The target is a polyketide cyclase from Sphingomonadaceae.

Target sequence: MTKWIFKTKSKGDVEIEWTYDDEAFVRTTGSPPELIGSMTFMHIEGAGHQDDDHFLVTNMYLDGPNGTGAYLKQGIGREIIRCMSLPVTFHADDGNRQDDGGHLTGDGPAFATKMVKEGLAFWEEGEA

Starting minibinder sequence: MRVKYELDVYIKMGDKWKLVNIIIFYVEAEKDKKEAYRKAKEVKREVIQKYVEQGYKGLVFVELKVLN

Computed backbone of the complex, before any changes:
Amino acid sequence: MTKWIFKTKSKGDVEIEWTYDDEAFVRTTGSPPELIGSMTFMHIEGAGHQDDDHFLVTNMYLDGPNGTGAYLKQGIGREIIRCMSLPVTFHADDGNRQDDGGHLTGDGPAFATKMVKEGLAFWEEGEA
Amino acid sequence: MRVKYELDVYIKMGDKWKLVNIIIFYVEAEKDKKEAYRKAKEVKREVIQKYVEQGYKGLVFVELKVLN
């Protein structure tokens, strides 16, 4: 699963590309394709010797060309998370930049909350 | 000291993660809460391994919580 087409709610088709560098890129399907945005992850290795790895979202920009917001609320972020091969987590928003450099701004916290509430993602585990 | 923990076990069913088990346990630690937490993570690892052995590789996620 490296590239696939996703039909948005109202903006036609987009191409989603998953790279082996833990990034998803989203582009229009036109000629030439235009970059809509990306979602980036940190691969978190599990606590020990088993297959409990997950992806933490470290950055998310899905605002469309020039940051216009034209592709917001089209289901693209949800589709990326739905298709991931490992569990997906978000940092809970506490108003501070996280130690790993991850930070959600704008509509990101609301999106993360919705994904967790819907059972598609989890909050990143803190130290006990 | 004796610290109480909870493991919430989720299995992916279709596109969504569903809670399927809750495991409550205690950890004895001589020194501090960090030692207790490290031991609790070993229990989490063992639980994940059991689900993987039952065929849930890539389909199980476990959250660890302190209950004190």
């Amino acid at each position: 699963m490296t590239k696939w087409i996703f039909k948005t709610k109202s903006k036609g088709d987009v191409e989603i590309e998953w790279t082996y560098d833990d990034e998803a890129f989203v582009r229009t399907t036109g000629s030439p394709p235009e970059l809509i945005g990306s979602m980036t992850f940190m691969h978190i290795e599990g606590a020990g010797h088993q297959d409990d790895d997950h992806f933490l979202v470290t950055n998310m920009y899905l605002d469309g060309p020039n940051g216009t917001g034209a592709y917001l609320k089209q289901g693209i972020g949800r589709e990326i998370i739905r298709c991931m091969s490992l569990p997906v987590t978000f940092h809970a928003d506490d108003g501070n930049r996280q130690d790993d450099g991850g930070h959600l701004t704008g509509d990101g916290p609301a999106f993360a909350t919705k994904m967790v509430k819907e059972g598609l993602a989890f909050w990143e585990e803190g130290e006990a | 000291m004796r610290v109480k923990y909870e493991l919430d076990v989720y299995i992916k069913m279709g596109d969504k993660w569903k809670l399927v088990n809750i495991i409550i346990f205690y950890v004895e630690a001589e020194k501090d809460k960090k030692e207790a937490y490290r031991k609790a993570k070993e229990v989490k690892r063992e639980v994940i391994q059991k689900y993987v052995e039952q065929g849930y590789k890539g389909l199980v996620f476990v959250e660890l919580k302190v209950l004190n």

Every structure here is computed rather than measured, and each verdict on binding is a prediction drawn from a modelled interface.

Round 1. In your view, is changing the starting binder's Glu63 to Gln a gain or a loss for binding?

Result: A large predicted gain. On the binder's third strand, either side chain rests against target Phe122, but Gln also hydrogen bonds to the backbone of target Trp123. Elsewhere, binder Lys44 gains a salt bridge to target Asp52, while binder Tyr37 loses a hydrogen bond. A neutral amide probably suits this spot better than a negative charge, since target Glu125 lies nearby. This variant becomes the reference, the best design so far, on which new edits are made and judged.

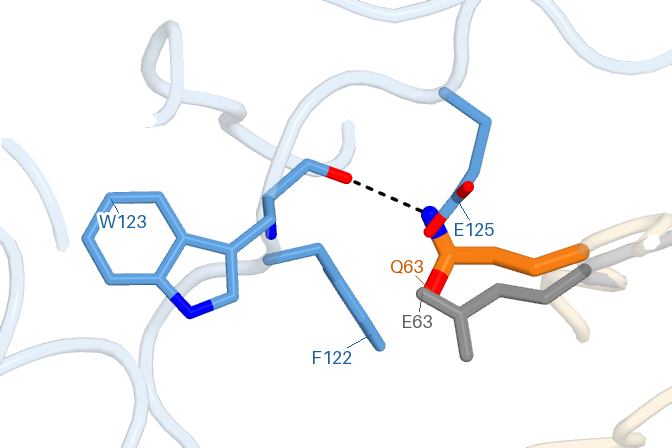
Binder Glu63 to Gln, with the old side chain gray, the new one orange, and target Phe122, Trp123 and Glu125 blue. Only one of the repeated predictions is pictured each time, with dashes for its possible hydrogen bonds; a bond that most other predictions lack is treated as absent in the text.

Round 2. If I change binder Lys16 to Gly and Gln63 to Val, does binding go down?

Result: Yes, predicted binding drops sharply. In the reference, binder Lys16 on the second strand sits near the like charge of target Arg78, and binder Gln63 engages target Phe122 and Trp123. The variant cannot be placed reliably on the target. Gly may loosen the strand, and Val has no side-chain hydrogen bond to offer, but their effects cannot be separated. Neither edit is kept.

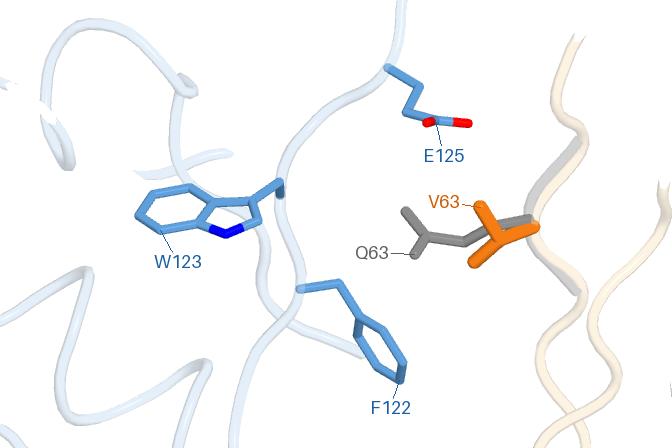
Binder Gln63 to Val, beside target Phe122, Trp123 and Glu125.

Round 3. Is changing binder Tyr5 to Leu and Leu64 to Phe bad news for binding?

Result: Yes, binding is predicted to suffer badly. Tyr5, on the first strand, has no lasting contact with the target, and Leu64, on the third, only grazes target Glu125. The variant has no dependable bound arrangement, which these sparse contacts do not explain. The reference stands.

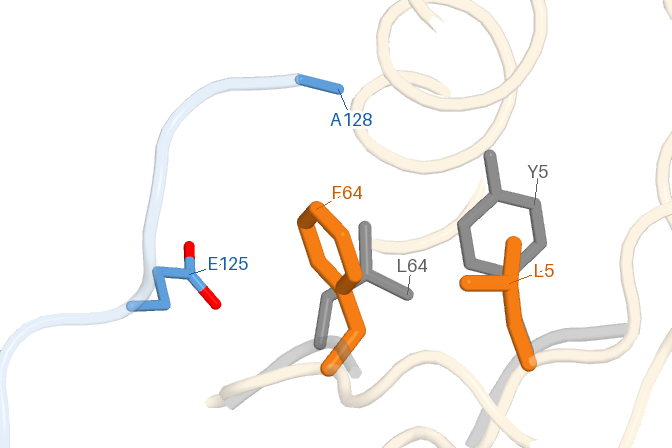
Binder Tyr5 to Leu and Leu64 to Phe, with target Glu125 and Ala128.

Round 4. Would you call binder Tyr5 to Ile a gain or a loss for binding?

Result: Seemingly neither; the prediction is a wash. Neither side chain steadily touches the target, so this first-strand position appears not to need its aromatic ring. Tyr5 stays.

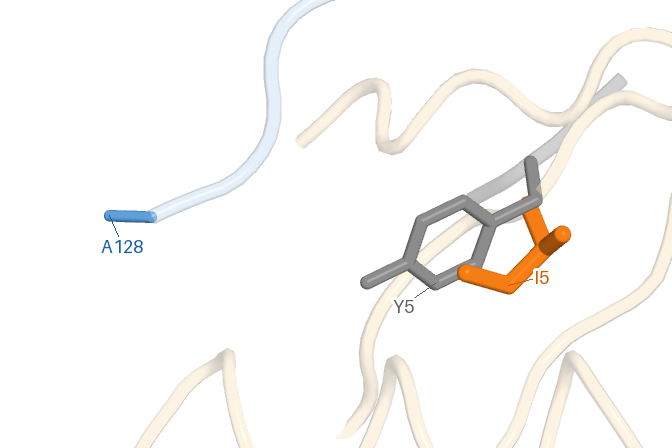
Binder Tyr5 to Ile, shown with target Ala128.

Round 5. If I change binder Lys33 to Asn, Tyr37 to Arg and Arg45 to Phe, does binding fall?

Result: No, predicted binding goes up. On the binder's helix, Arg45 only brushes target Ala47, whereas Phe45 lies against target Ala47, His49 and Asp52. Also on the helix, Arg37 keeps Tyr's contact with target Ala128 but not with Glu127. Binder loop position 33 makes no steady contact either way. The ring's broader packing is a plausible contributor, though no edit is tested alone. All three enter the reference.

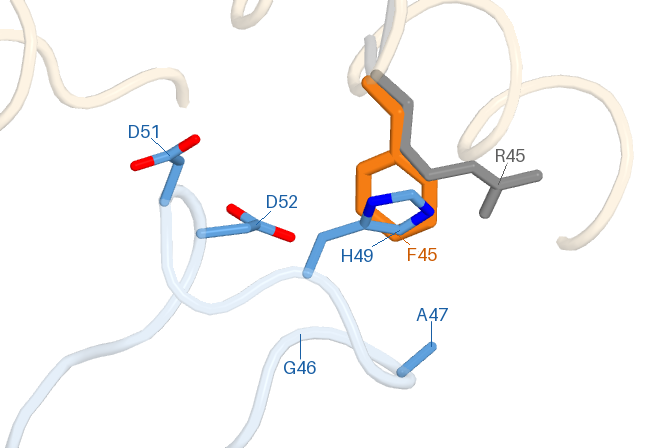
Binder Arg45 to Phe, near target Ala47, His49 and Asp52.

Round 6. Does changing binder Lys16 to Thr, Val62 to Lys and Lys65 to Asn spell trouble for binding?

Result: Yes, modelled binding suffers greatly. Beforehand, binder Lys16 rests on target Gly119, while Val62 and Lys65, on the binder's third strand, lightly touch target Asp52 and Glu125 respectively. Afterwards, no trustworthy complex emerges. Replacing a strand-favoring Val with a charged residue might disturb the fold, but any of the edits could be responsible. All are discarded.

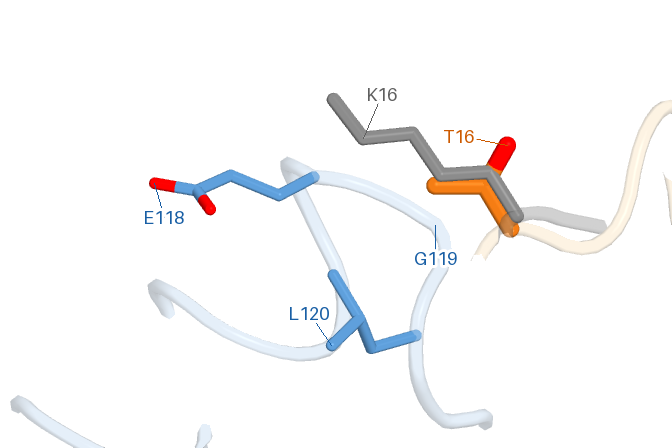
Binder Lys16 to Thr, with target Glu118, Gly119 and Leu120.

Round 7. Is binder Gln63 to Tyr a gain or a loss for binding, as you see it?

Result: A predicted loss. Gln63 contacts target Phe122 and Glu125 and hydrogen bonds to the Trp123 backbone; Tyr retains only the Glu125 contact. Binder Phe61 also loses target His54, although binder Arg37 gains a hydrogen bond to the backbone of target Gly126. The bulky ring seems to fit poorly here, and Gln63 stays.

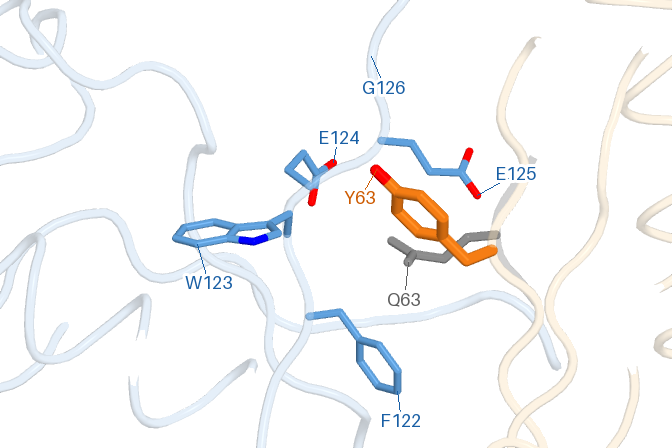
Binder Gln63 to Tyr, alongside target Phe122 through Gly126.

Round 8. Suppose I change binder Phe45 to Leu, Val52 to Tyr and Val60 to Asn: does binding go down?

Result: Yes, it drops steeply in the prediction. Leu45 reaches target Ala47 but gives up the ring's contacts with His49 and Asp52. Further along the binder's helix, Tyr52 loses Val's packing against target Asp51, which third-strand position 60 only skims before and after. Binder Ile48 and Lys57 lose their contacts with that Asp too. Thinner coverage of this whole patch probably explains the drop, and the reference is unchanged.

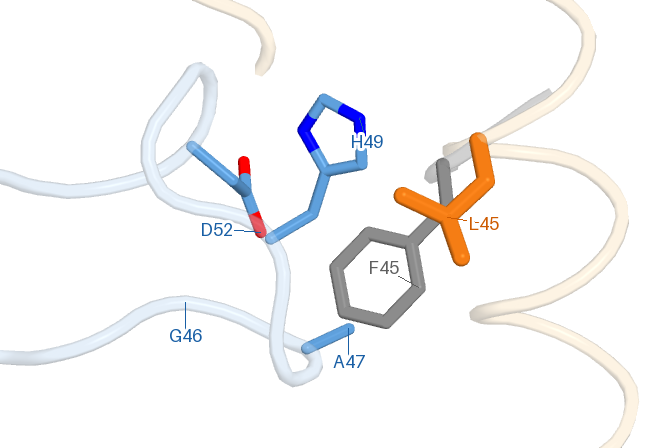
Binder Phe45 to Leu, near target Ala47, His49 and Asp52.

Round 9. Is it bad news for binding to change binder Arg37 to Tyr and Phe45 to Arg?

Result: Yes, predicted binding suffers. Tyr37 touches target Glu127 as well as Ala128. Arg45 meets target His49 and hydrogen bonds to the Ala47 backbone, but lacks Phe's packing against Ala47 and Asp52. Because binder Asn33 is still present, the benefit in round 5 appears to involve Arg37, Phe45 or both. The reference keeps them.

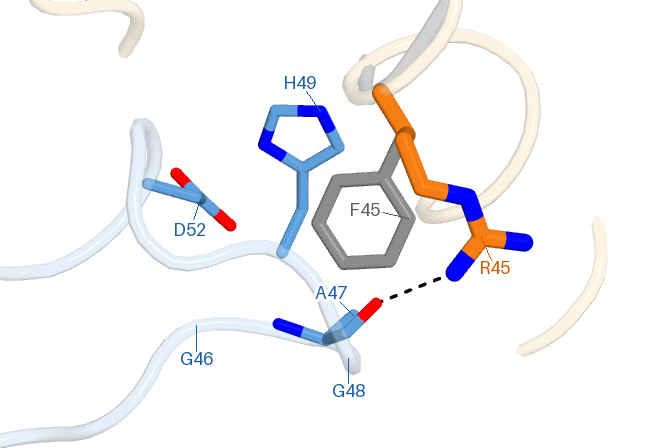
Binder Phe45 to Arg, with target Ala47, Gly48, His49 and Asp52.

Round 10. Would you expect a gain or a loss in binding from binder Lys44 to Tyr?

Result: A large computed loss. Lys44 reaches from the helix to form a salt bridge with target Asp52, and with Tyr the binder's placement becomes uncertain. A neutral ring cannot replace that charge pairing, which suggests that this acidic site favors a positive partner. Lys44 is retained.

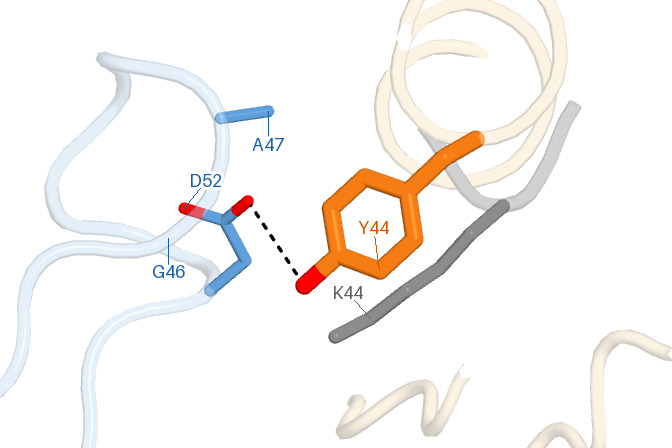
Binder Lys44 to Tyr, beside target Gly46, Ala47 and Asp52.

Round 11. If I change binder Lys16 to Leu and Lys65 to Glu, does binding decline?

Result: No, it is predicted to rise. Where Lys16 touches target Gly119, Leu16 settles against target Leu120, pairing two hydrophobic side chains. Glu65 gives up Lys's faint contact with target Glu125, and binder Arg37 gains a hydrogen bond to the backbone of target Gly126. The leucine pairing may help, but its share is not isolated. Both edits are carried forward.

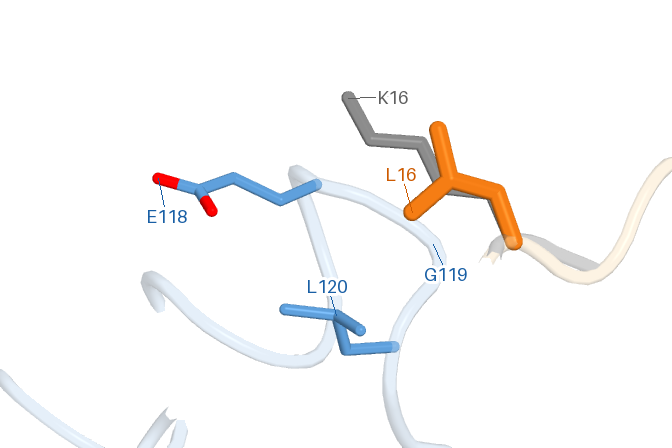
Binder Lys16 to Leu, next to target Glu118, Gly119 and Leu120.

Round 12. Is binder Tyr10 to Phe bad news for binding?

Result: No, the prediction is neutral news. Either ring extends from the first strand to lie against target Phe122, so the hydroxyl seems dispensable. Added packing by binder Phe45 and Leu64 brings no clear advantage, and the reference keeps Tyr10.

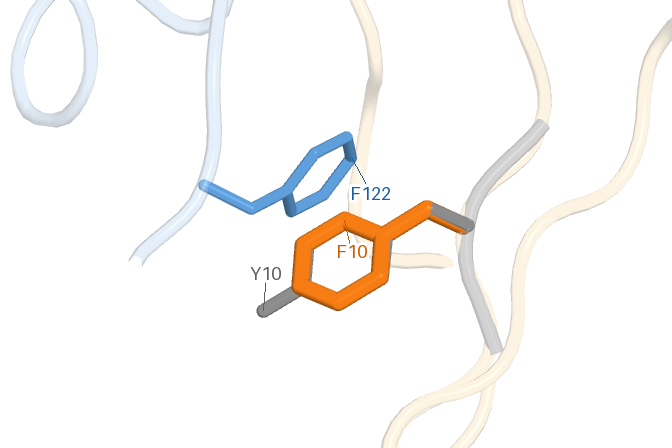
Binder Tyr10 to Phe, with target Phe122.

Round 13. Does binding go down if I change binder Asp15 to Leu, Leu16 to Glu and Arg37 to Met?

Result: Yes, modelled binding falls a long way. Asp15, in a binder loop, forms a salt bridge with target Arg82, which Leu merely grazes. Glu16 hardly reaches target Leu120, and Met37 loses Arg's contacts with target Gly126 and Ala128. Helix packing also shifts, and binder Lys57 loses its salt bridge. Each edit gives up an interaction, so the cost may be shared. None is adopted.

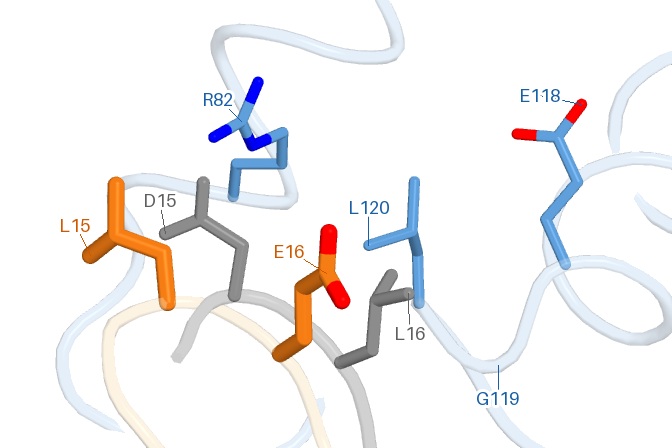
Binder Asp15 to Leu and Leu16 to Glu, near target Arg82, Gly119 and Leu120.

Round 14. In your judgment, is binder Lys57 to Asp a gain or a loss for binding?

Result: A predicted gain. The local contact does not explain it: this loop residue trades a salt bridge with target Asp51 for a close approach of like charges. Elsewhere, binder Phe45 gains packing against target Gly48 and Asp52, binder Ile48 moves from target Asp52 to His49, and binder Val52 leaves target Asp51. The helix may sit better as a result. Asp57 joins the reference.

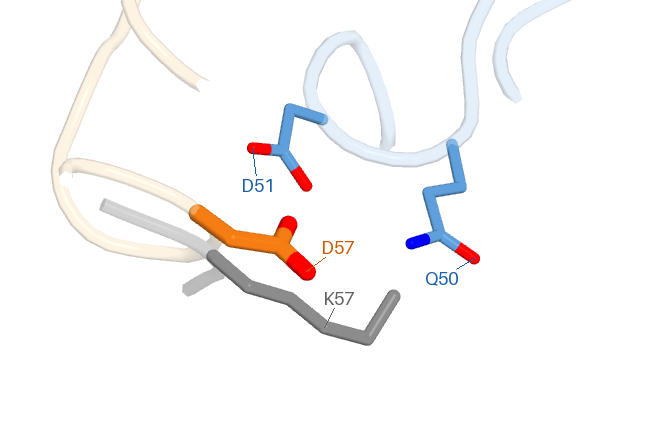
Binder Lys57 to Asp, beside target Gln50 and Asp51.

Round 15. Does binder Phe61 to Ile mean bad news for binding?

Result: Yes, binding is expected to suffer heavily. From the third strand, Phe61 spans target Asp52, His54, Pro87, Thr89 and Phe122. The smaller, branched Ile reaches only Pro87 and Phe122, and binder Phe45 loses target Gly48. Hydrophobicity alone appears insufficient without the ring's breadth, and Phe61 stays.

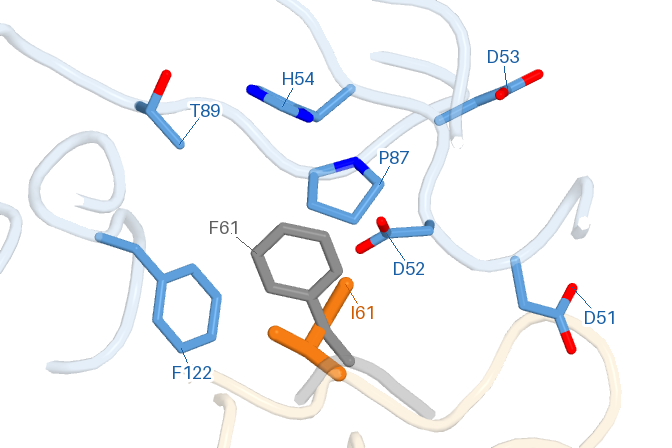
Binder Phe61 to Ile, among target Asp52, His54, Pro87, Thr89 and Phe122.

Round 16. If I change binder Gln63 to Leu, does binding drop?

Result: No, it holds steady in the prediction. In this reference, Gln63 rests on target Phe122 without its earlier hydrogen bond. Leu keeps that packing and also touches target Glu125. This suggests that an uncharged side chain of moderate size matters more than the amide itself. The reference retains Gln63.

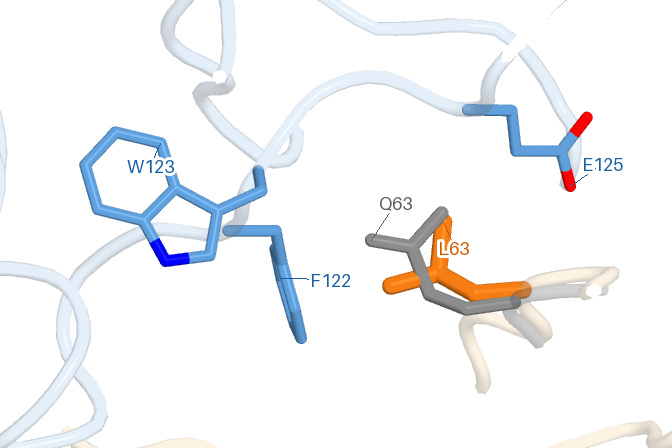
Binder Gln63 to Leu, with target Phe122, Trp123 and Glu125.

Round 17. Would binder Val60 to Lys be bad news for binding?

Result: Yes, computed binding suffers severely. Val60 has only a glancing contact with target Asp51, yet the Lys variant finds no reliable position on the target. That contact does not account for the loss; Val may instead support the strand that presents binder Phe61. The edit is dropped.

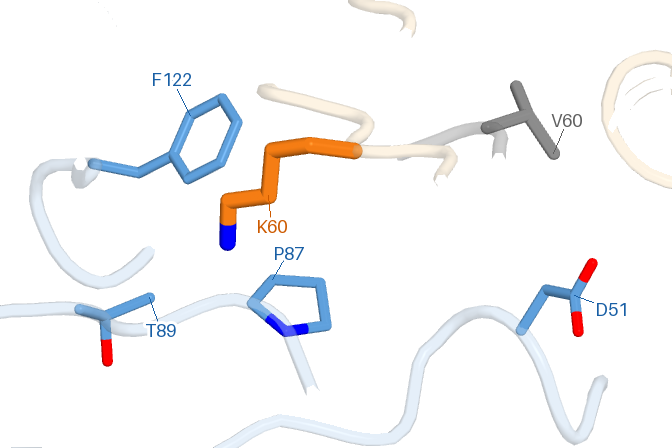
Binder Val60 to Lys, overlaid on the reference's pose, with target Asp51, Pro87, Thr89 and Phe122.

Round 18. Would you judge binder Gln63 to Glu a gain or a loss for binding?

Result: A large predicted loss. Gln63 lies against target Phe122, whereas the Glu variant cannot be placed with confidence. The two side chains are nearly the same size, so negative charge near target Glu125 is the likely problem, in agreement with round 1. Gln63 stays.

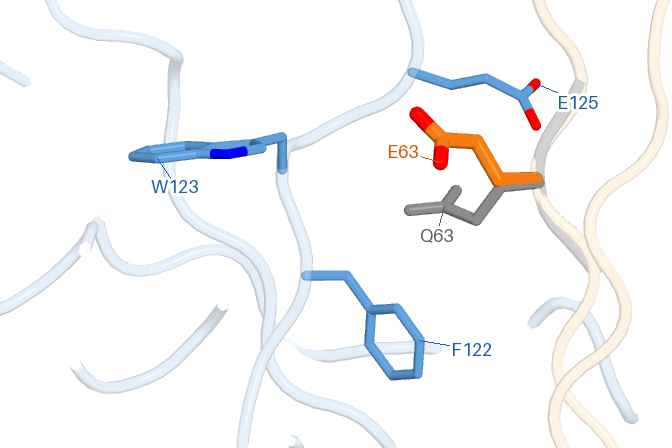
Binder Gln63 to Glu, overlaid on the reference's pose, with target Phe122, Trp123 and Glu125.

The best design overall is the reference from round 14, which has a confidently modelled interface and is predicted to bind far better than the start. It carries Lys16 to Leu, Lys33 to Asn, Tyr37 to Arg, Arg45 to Phe, Lys57 to Asp, Glu63 to Gln and Lys65 to Glu.

Final sequence: MRVKYELDVYIKMGDLWKLVNIIIFYVEAEKDNKEARRKAKEVKFEVIQKYVEQGYDGLVFVQLEVLN

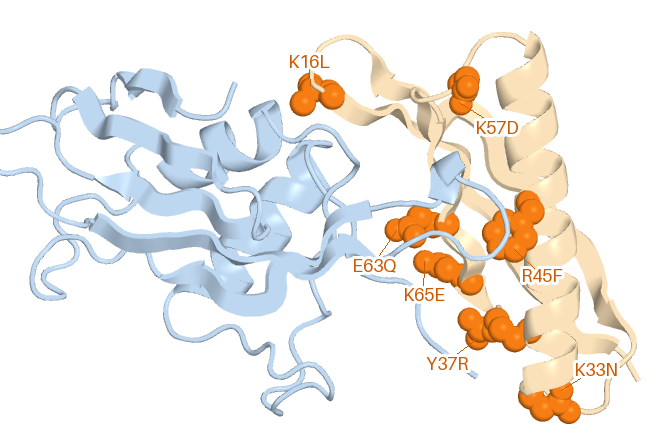
The whole final complex, with the target pale blue, the binder pale orange and the side chains that differ from the start as orange spheres.

Against this target, the predictions favor a binder sheet that covers target Phe122 and Pro87 with aromatic side chains. Single edits support a broad Phe ring at binder position 61, either Tyr or Phe at 10, and an uncharged, medium-sized Gln or Leu at 63. Binder Trp17, never edited, covers the same patch and forms a backbone hydrogen bond with target Gly119.

Around that center, the predictions favor a positive Lys44 on the binder, facing target Asp52 and Glu125, and Asp over Lys at binder position 57 despite the neighboring negative charge. Evidence from combined edits, which is less certain, supports binder Phe45 against target His49 and Asp52, binder Leu16 against target Leu120, binder Asp15 paired with target Arg82, and binder Arg37 along the target's C-terminal tail.

In the binder, the predictions argue against Glu or Tyr at 63, shrinking Phe61 to Ile and trading Lys44 for a neutral ring. They also favor keeping Val60 over Lys, even though that position scarcely touches the target.